# Fitting a minibinder to an ArnR1-like winged helix-turn-helix protein

How does a binder cover greasy side chains while satisfying the charges around them? This site on an ArnR1-like winged helix-turn-helix domain-containing protein poses that problem: leucines, a phenylalanine and a methionine lie among histidines, lysines and an arginine. Our 79-residue minibinder meets them mainly with two helices. All structures and binding effects here are computed, so they may be mistaken.

Target sequence: MLQLKEKLHLILKCISTDSMAKLKDMDRTLPLIEHLLFHGFIKELQDEYQEKKYEITDKGIKMLKNIEK

Starting binder, our first running best: SSKEEIEFRLLDLILGYMDIQDKSGKNVSDEAMEALMEALDAYGDPKEALEILKKEIDNDPEAPEEMKEEVEELIKEAQ

## Round 1

What does L15Y+K23R+L40I do? Binder Leu15 rests on target His35, His39, Phe41 and Met63, and binder Leu40 on target Leu4, Lys5 and Leu8. Binder Lys23 has no steady partner.

Result: Predicted affinity decreases, and no reliable pose emerges. Tyrosine may be too bulky, or isoleucine the wrong shape.

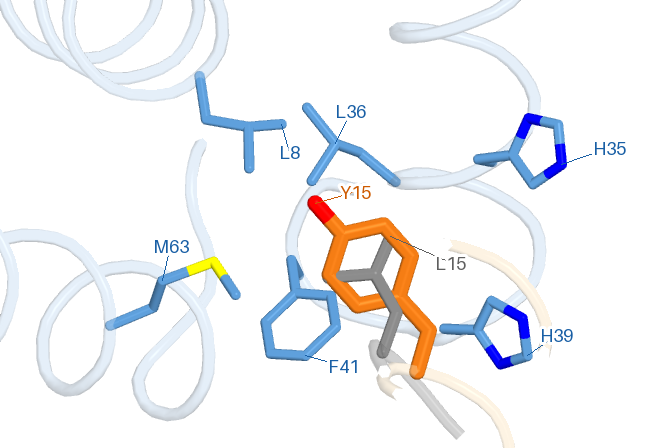
L15Y near target His35, His39 and Phe41, with the old side chain gray, the new one orange and target residues blue. The close-ups each come from a single predicted structure, whose polar contacts are dashed; some don't hold up in repeat predictions, and the text doesn't count them.

## Round 2

How does L11K+M18Q+L40M fare? Binder Leu11 touches target Leu4, Leu8 and His35, while binder Met18 touches target Phe41 and Met63. Binder Leu40 lies against the target's first helix.

Result: The calculation disfavors it and cannot place the binder with confidence. Burying polar groups against greasy residues is a plausible cost.

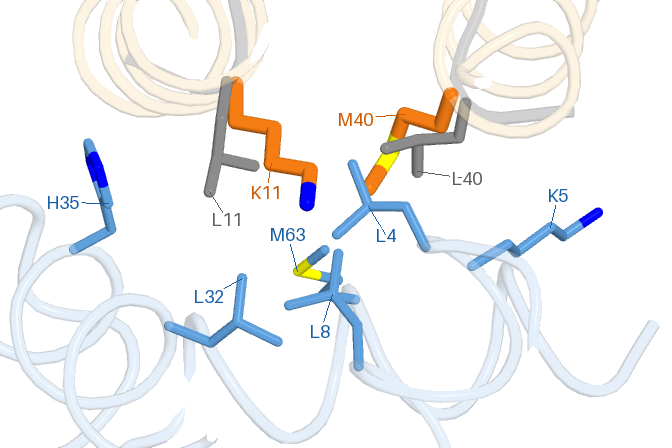
L11K and L40M overlaid on the earlier pose, near target Leu4, Lys5 and Leu8.

## Round 3

What about F8L+D12E+M33L? Binder Phe8 covers target Arg28, Pro31 and His35. Binder Asp12 touches target His35 and hydrogen-bonds to His39, and binder Met33 meets target Asn66.

Result: Computed binding goes down, with the pose uncertain. Even these conservative swaps alter shape and reach, and losing the flat ring may matter.

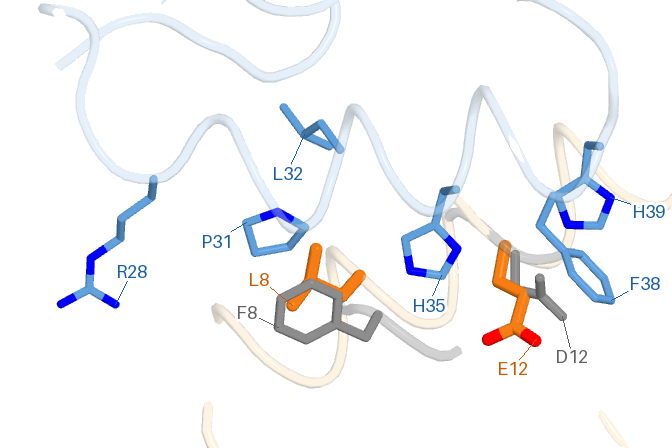
F8L and D12E beside target Pro31, His35 and His39.

## Round 4

Does F8Y+L15Y+L40D+Y43V suit the site? It changes the binder's ring over target Pro31, two packing leucines, and the loop's Tyr43, which touches target Leu4.

Result: The set is disfavored by the calculation and has no dependable pose. Aspartate beside target Leu4 and Leu8 is one suspect among four.

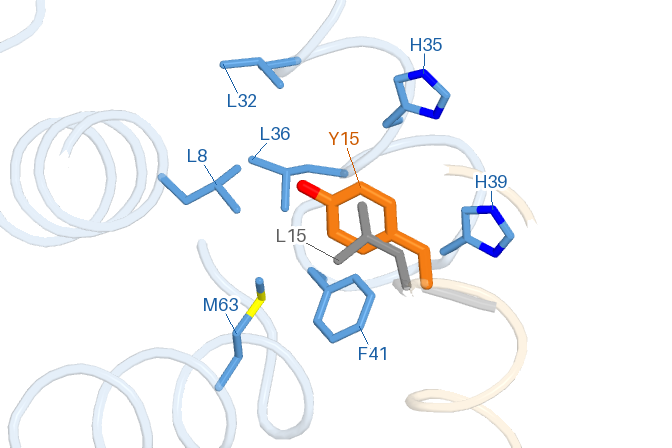
L15Y among target His35, Leu36, His39 and Phe41.

## Round 5

What follows from L11F+L15M+M18K? These first-helix binder residues cover the target's greasy stretch from Leu4 and Leu8 to Phe41 and Met63.

Result: Predicted affinity decreases, and the docking is unresolved. The two new hydrophobic side chains may fit poorly, or lysine may bring charge too near target Phe41.

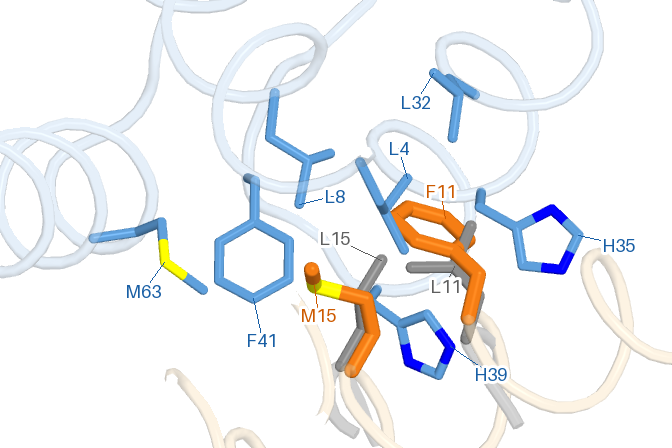
L15M and L11F near target Leu8, His35 and Phe41.

## Round 6

Consider L11K+L15M+D19N+G44P: what happens? Beyond the two leucines flanking target His35, it replaces binder Asp19, salt-bridged to target Lys59, and binder Gly44, which grazes target Gln3.

Result: Down goes computed binding, without a trustworthy pose. Charging a greasy contact and neutralizing a salt bridge could both contribute.

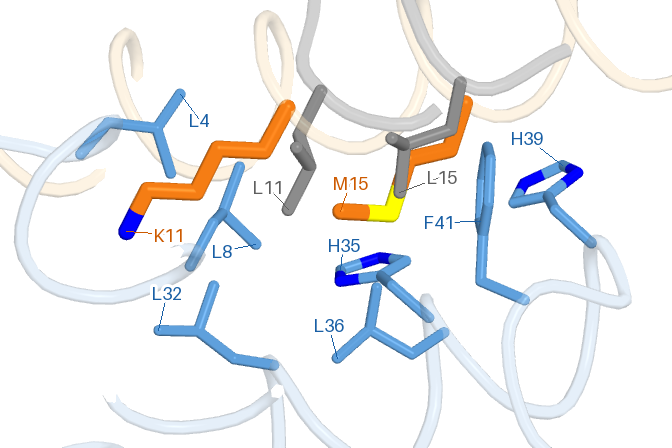
L15M and L11K near target Leu4, Leu32 and His35.

## Round 7

Where does F8H+M33I+D41H lead? Binder Phe8 lies over target Pro31, binder Met33 touches target Asn66, and binder Asp41 forms a salt bridge with target Lys5.

Result: The calculation disfavors the trio and settles on no clear arrangement. At binder position 8, histidine's smaller, more polar ring may cover the target less well.

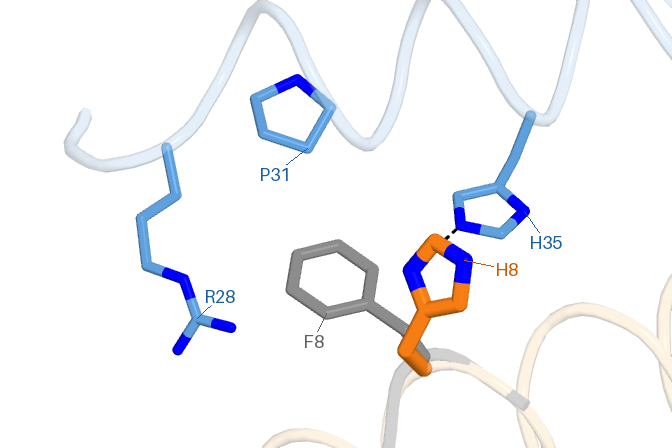
F8H beside target Arg28, Pro31 and His35.

## Round 8

How about F8Y+D19P+L40P? The old binder residues touch target Pro31, Lys59 and Leu4, respectively, among other partners.

Result: Predicted affinity decreases, leaving the pose in doubt. Proline lacks a backbone NH, so placing one in each contacting helix probably distorts them, masking any effect of tyrosine.

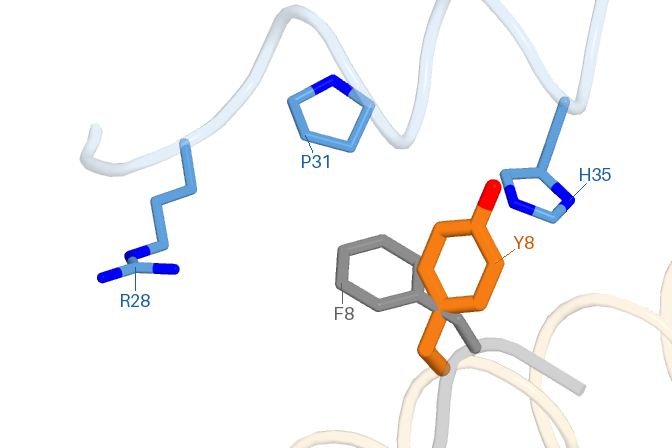
F8Y beside target Arg28, Pro31 and His35.

## Round 9

What comes of F8T+D12L+L15N? Binder Phe8, Asp12 and Leu15 occupy successive helical turns, all touching target His35.

Result: Computed binding goes down, and no convincing complex forms. Threonine and asparagine likely supply too little nonpolar surface, while leucine may crowd the target histidines.

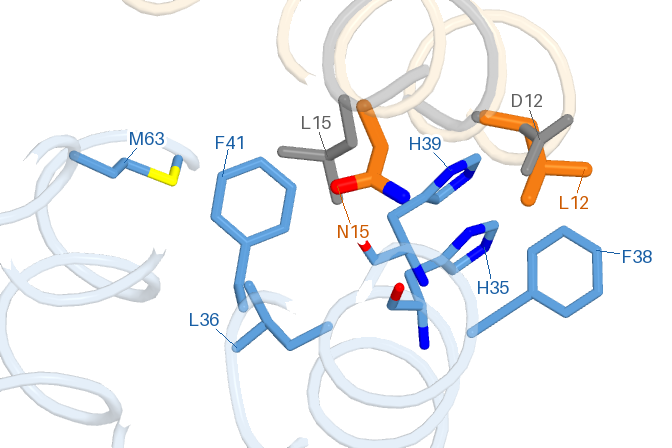
L15N and D12L overlaid on the earlier pose, near target His35, His39 and Phe41.

## Round 10

And F8R+M33R+D41E? Binder Phe8 leans on target Arg28, binder Met33 on target Asn66, and binder Asp41 pairs with target Lys5.

Result: This variant is disfavored by the calculation, its placement uncertain. Two added arginines may be repelled by a surface already rich in positive charge.

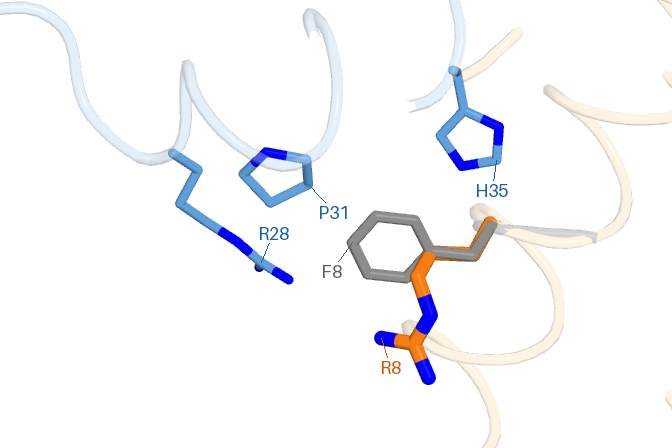
F8R overlaid on the earlier pose, near target Arg28, Pro31 and His35.

## Round 11

What does F8Y+D12G+Y43E bring? Binder Phe8 and Asp12 both touch target His35, Asp12 also hydrogen-bonds to target His39, and binder Tyr43 rests on target Leu4.

Result: Predicted affinity increases, and all three mutations enter the running best. Binder Tyr8 contacts target Pro31 and His35, with a backbone hydrogen bond to the latter. Binder Gly12 only brushes the histidines, and binder Asp19 takes over bonding to target His39. Binder Glu43 touches target Gln3 and hydrogen-bonds to the Leu4 backbone. Glycine may let the helix settle differently, though no mutation can be credited alone.

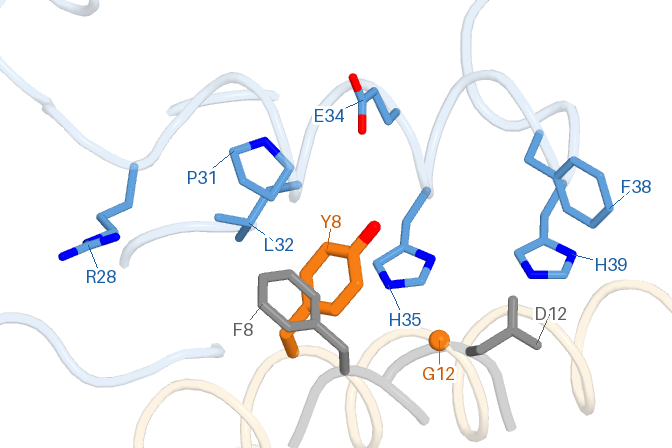
F8Y and D12G beside target Pro31, His35 and His39.

## Round 12

How does L11N+L15F+D19R compare? Binder Leu11 now touches target Leu4, Leu32 and His35, and binder Leu15 touches target His35, Leu36, His39 and Phe41. Binder Asp19 engages target His39 and Lys59.

Result: Computed binding goes down sharply, with no credible pose. Arginine would face a like charge in target Lys59, and both leucine replacements may spoil the packing.

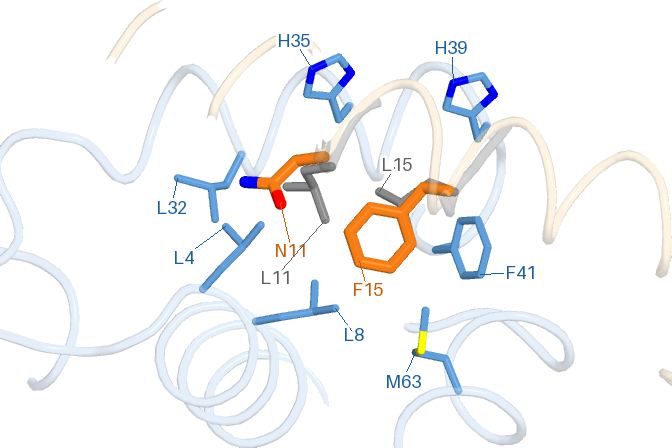
L15F and L11N overlaid on the earlier pose, near target Leu32, His35 and Phe41.

## Round 13

What happens with E7T+D19N+E43N? Binder Glu7 grazes target Leu4, binder Asp19 pairs with target Lys59, and binder Glu43 holds target Gln3 and Leu4.

Result: Predicted affinity decreases. Binder Thr7 packs against target Leu4, but binder Asn19 offers Lys59 only a hydrogen bond, and binder Asn43 has no lasting contact. Shedding three negative charges probably suits this basic surface poorly.

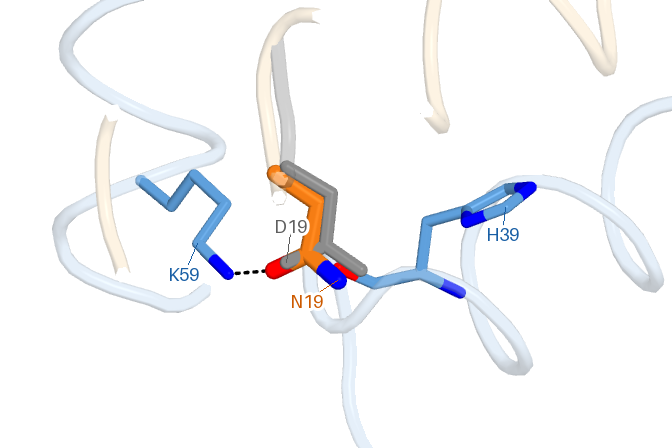
D19N with target His39 and Lys59.

## Round 14

What should we expect from L10M+G16K+D41S+K47V? Binder Leu10 and Lys47 have no steady target contacts, binder Gly16 skims target His39, and binder Asp41 salt-bridges to target Lys5.

Result: The calculation favors the set, which becomes the running best. Binder Lys16 packs on target His39, and binder Ser41 makes a backbone hydrogen bond with target Gln3. Binder Met10 grazes target Leu4, while Val47 stays clear of the target. Binder Tyr8 gains hydrogen bonds to target Lys7 and the Arg28 backbone, and trades packing on His35 for Leu32. These gains may outweigh the lost Lys5 salt bridge and binder Asp19's lost bond to target His39.

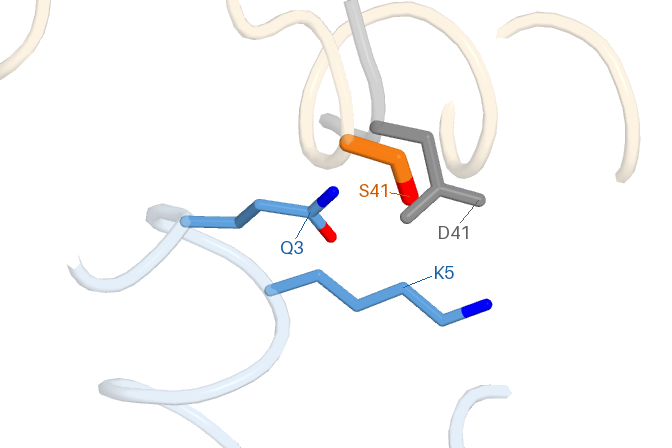
D41S with target Gln3 and Lys5.

## Round 15

How does E7D+M37Q+L40I+E43K perform? Binder Glu7 touches target Leu4, and binder Met37 touches target Lys5 and Ile67. Binder Leu40 packs on target Leu4 and Lys5, and binder Glu43 hydrogen-bonds to target Gln3.

Result: Predicted affinity decreases steeply, and the pose becomes unreliable. Altered packing and a reversed charge may together loosen the hold on the target's N-terminal end.

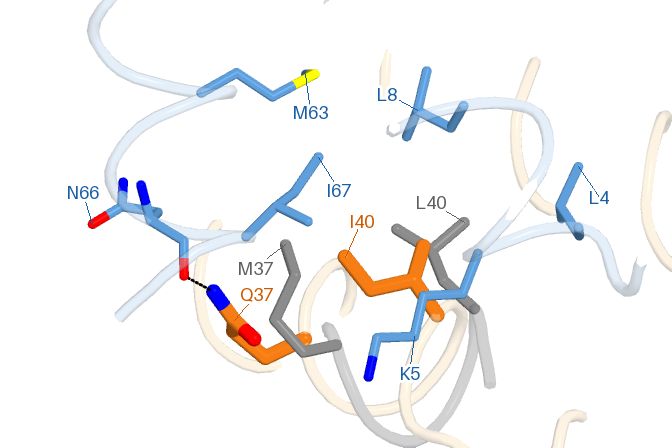
M37Q and L40I near target Leu4, Lys5 and Ile67.

## Round 16

What is the effect of E7K+K16M+D22I? Binder Glu7 meets target Leu4 and binder Lys16 meets target His39. Binder Asp22 touches target Lys59 and salt-bridges to Lys62.

Result: The calculation strongly disfavors it and finds no assured pose. Removing two acids, one paired with a target lysine, is a possible cause.

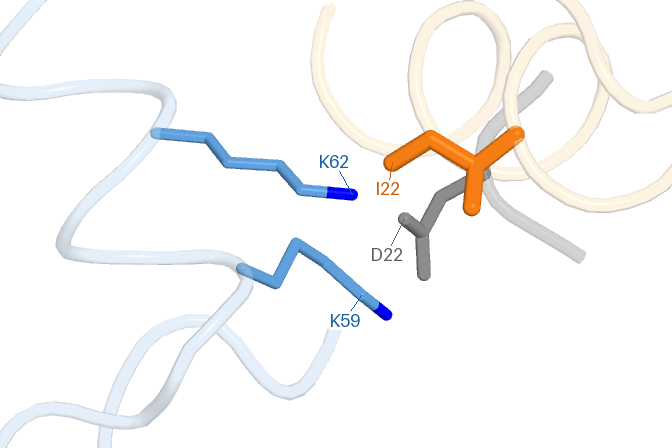
D22I overlaid on the earlier pose, near target Lys59 and Lys62.

## Round 17

Where does E7K+L11K+L15G+E43N land? Binder Glu7 and Glu43 touch target Leu4 and Gln3, respectively. Binder Leu11 rests on target Leu32, and binder Leu15 on target His35, Leu36, His39 and Phe41.

Result: Computed binding goes far down, with the geometry unresolved. Glycine likely leaves a cavity, while the added lysines oppose the target's own.

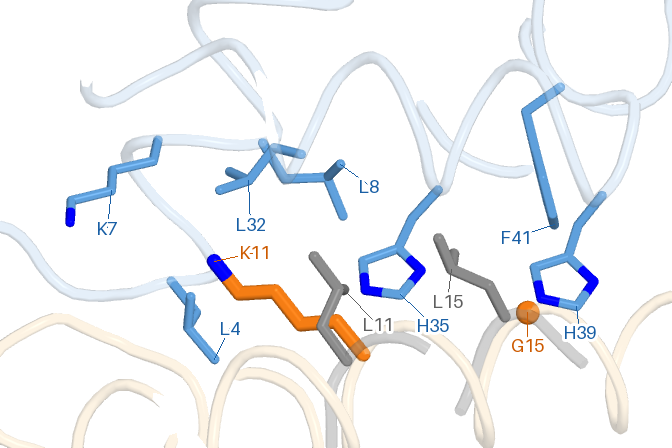
L15G and L11K overlaid on the earlier pose, near target Leu32, His35 and Phe41.

## Round 18

What does E7S+M18F+I52L change? Binder Glu7 packs on target Leu4 and binder Met18 on target Met63. Binder Ile52, in the third helix, makes no steady target contact.

Result: Predicted affinity increases, and all three are kept. Binder Phe18 reaches target Phe41, Lys59, Lys62 and Met63, whereas binder Ser7 only brushes target Leu4 and Leu52 remains off the interface. The ring's wider coverage, including the lysines' nonpolar stems, is the likeliest reason, though it is not tested alone.

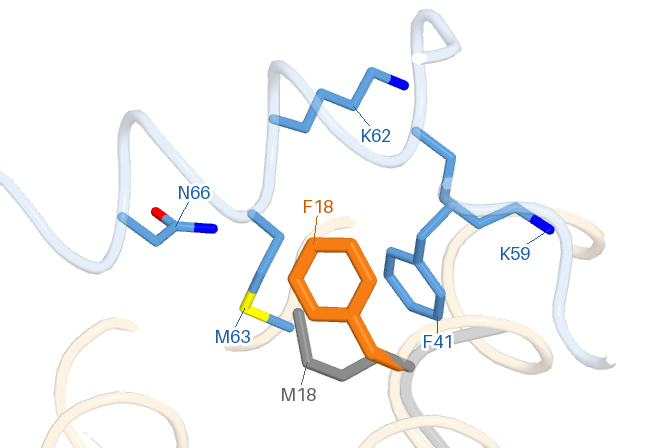
M18F among target Phe41, Lys59, Lys62 and Met63.

## What the predictions favor

The best design combines rounds 11, 14 and 18. Its predicted binding is far better than the start's, and its interface is modelled with confidence.

Final binder: SSKEEISYRMLGLILKYFDIQDKSGKNVSDEAMEALMEALSAEGDPVEALELLKKEIDNDPEAPEEMKEEVEELIKEAQ

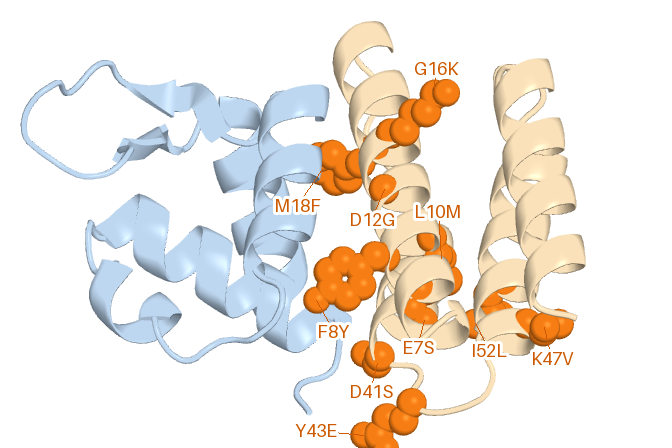
The final complex, with the target pale blue, the binder pale orange and side chains that differ from the start as orange spheres.

The predictions favor a hydrophobic stripe on the binder's first helix. Tyr8 covers target Pro31 and Leu32 while hydrogen-bonding to Lys7 and Arg28. Binder Leu11 and Leu15 flank target His35, and binder Phe18 covers target Phe41 and Met63. Tiny Gly12 and long Lys16 are compatible with this fit. On the second helix, binder Met37 and Leu40 pack against target Lys5, with Met37 also reaching Ile67.

Around the edge, acids suit the target's charges: binder Glu4 and Glu5 face target Arg28, while binder Asp19, Asp22 and Asp30 pair with target Lys59, Lys62 and Lys69. Binder Ser41 and Glu43 hydrogen-bond to target Gln3.

Because mutations always come in groups, the cautions are inferences. The calculations argue against replacing binder Leu11, Leu15 or Leu40, putting proline inside the contacting helices, and removing the acids that face target Lys59 and Lys62.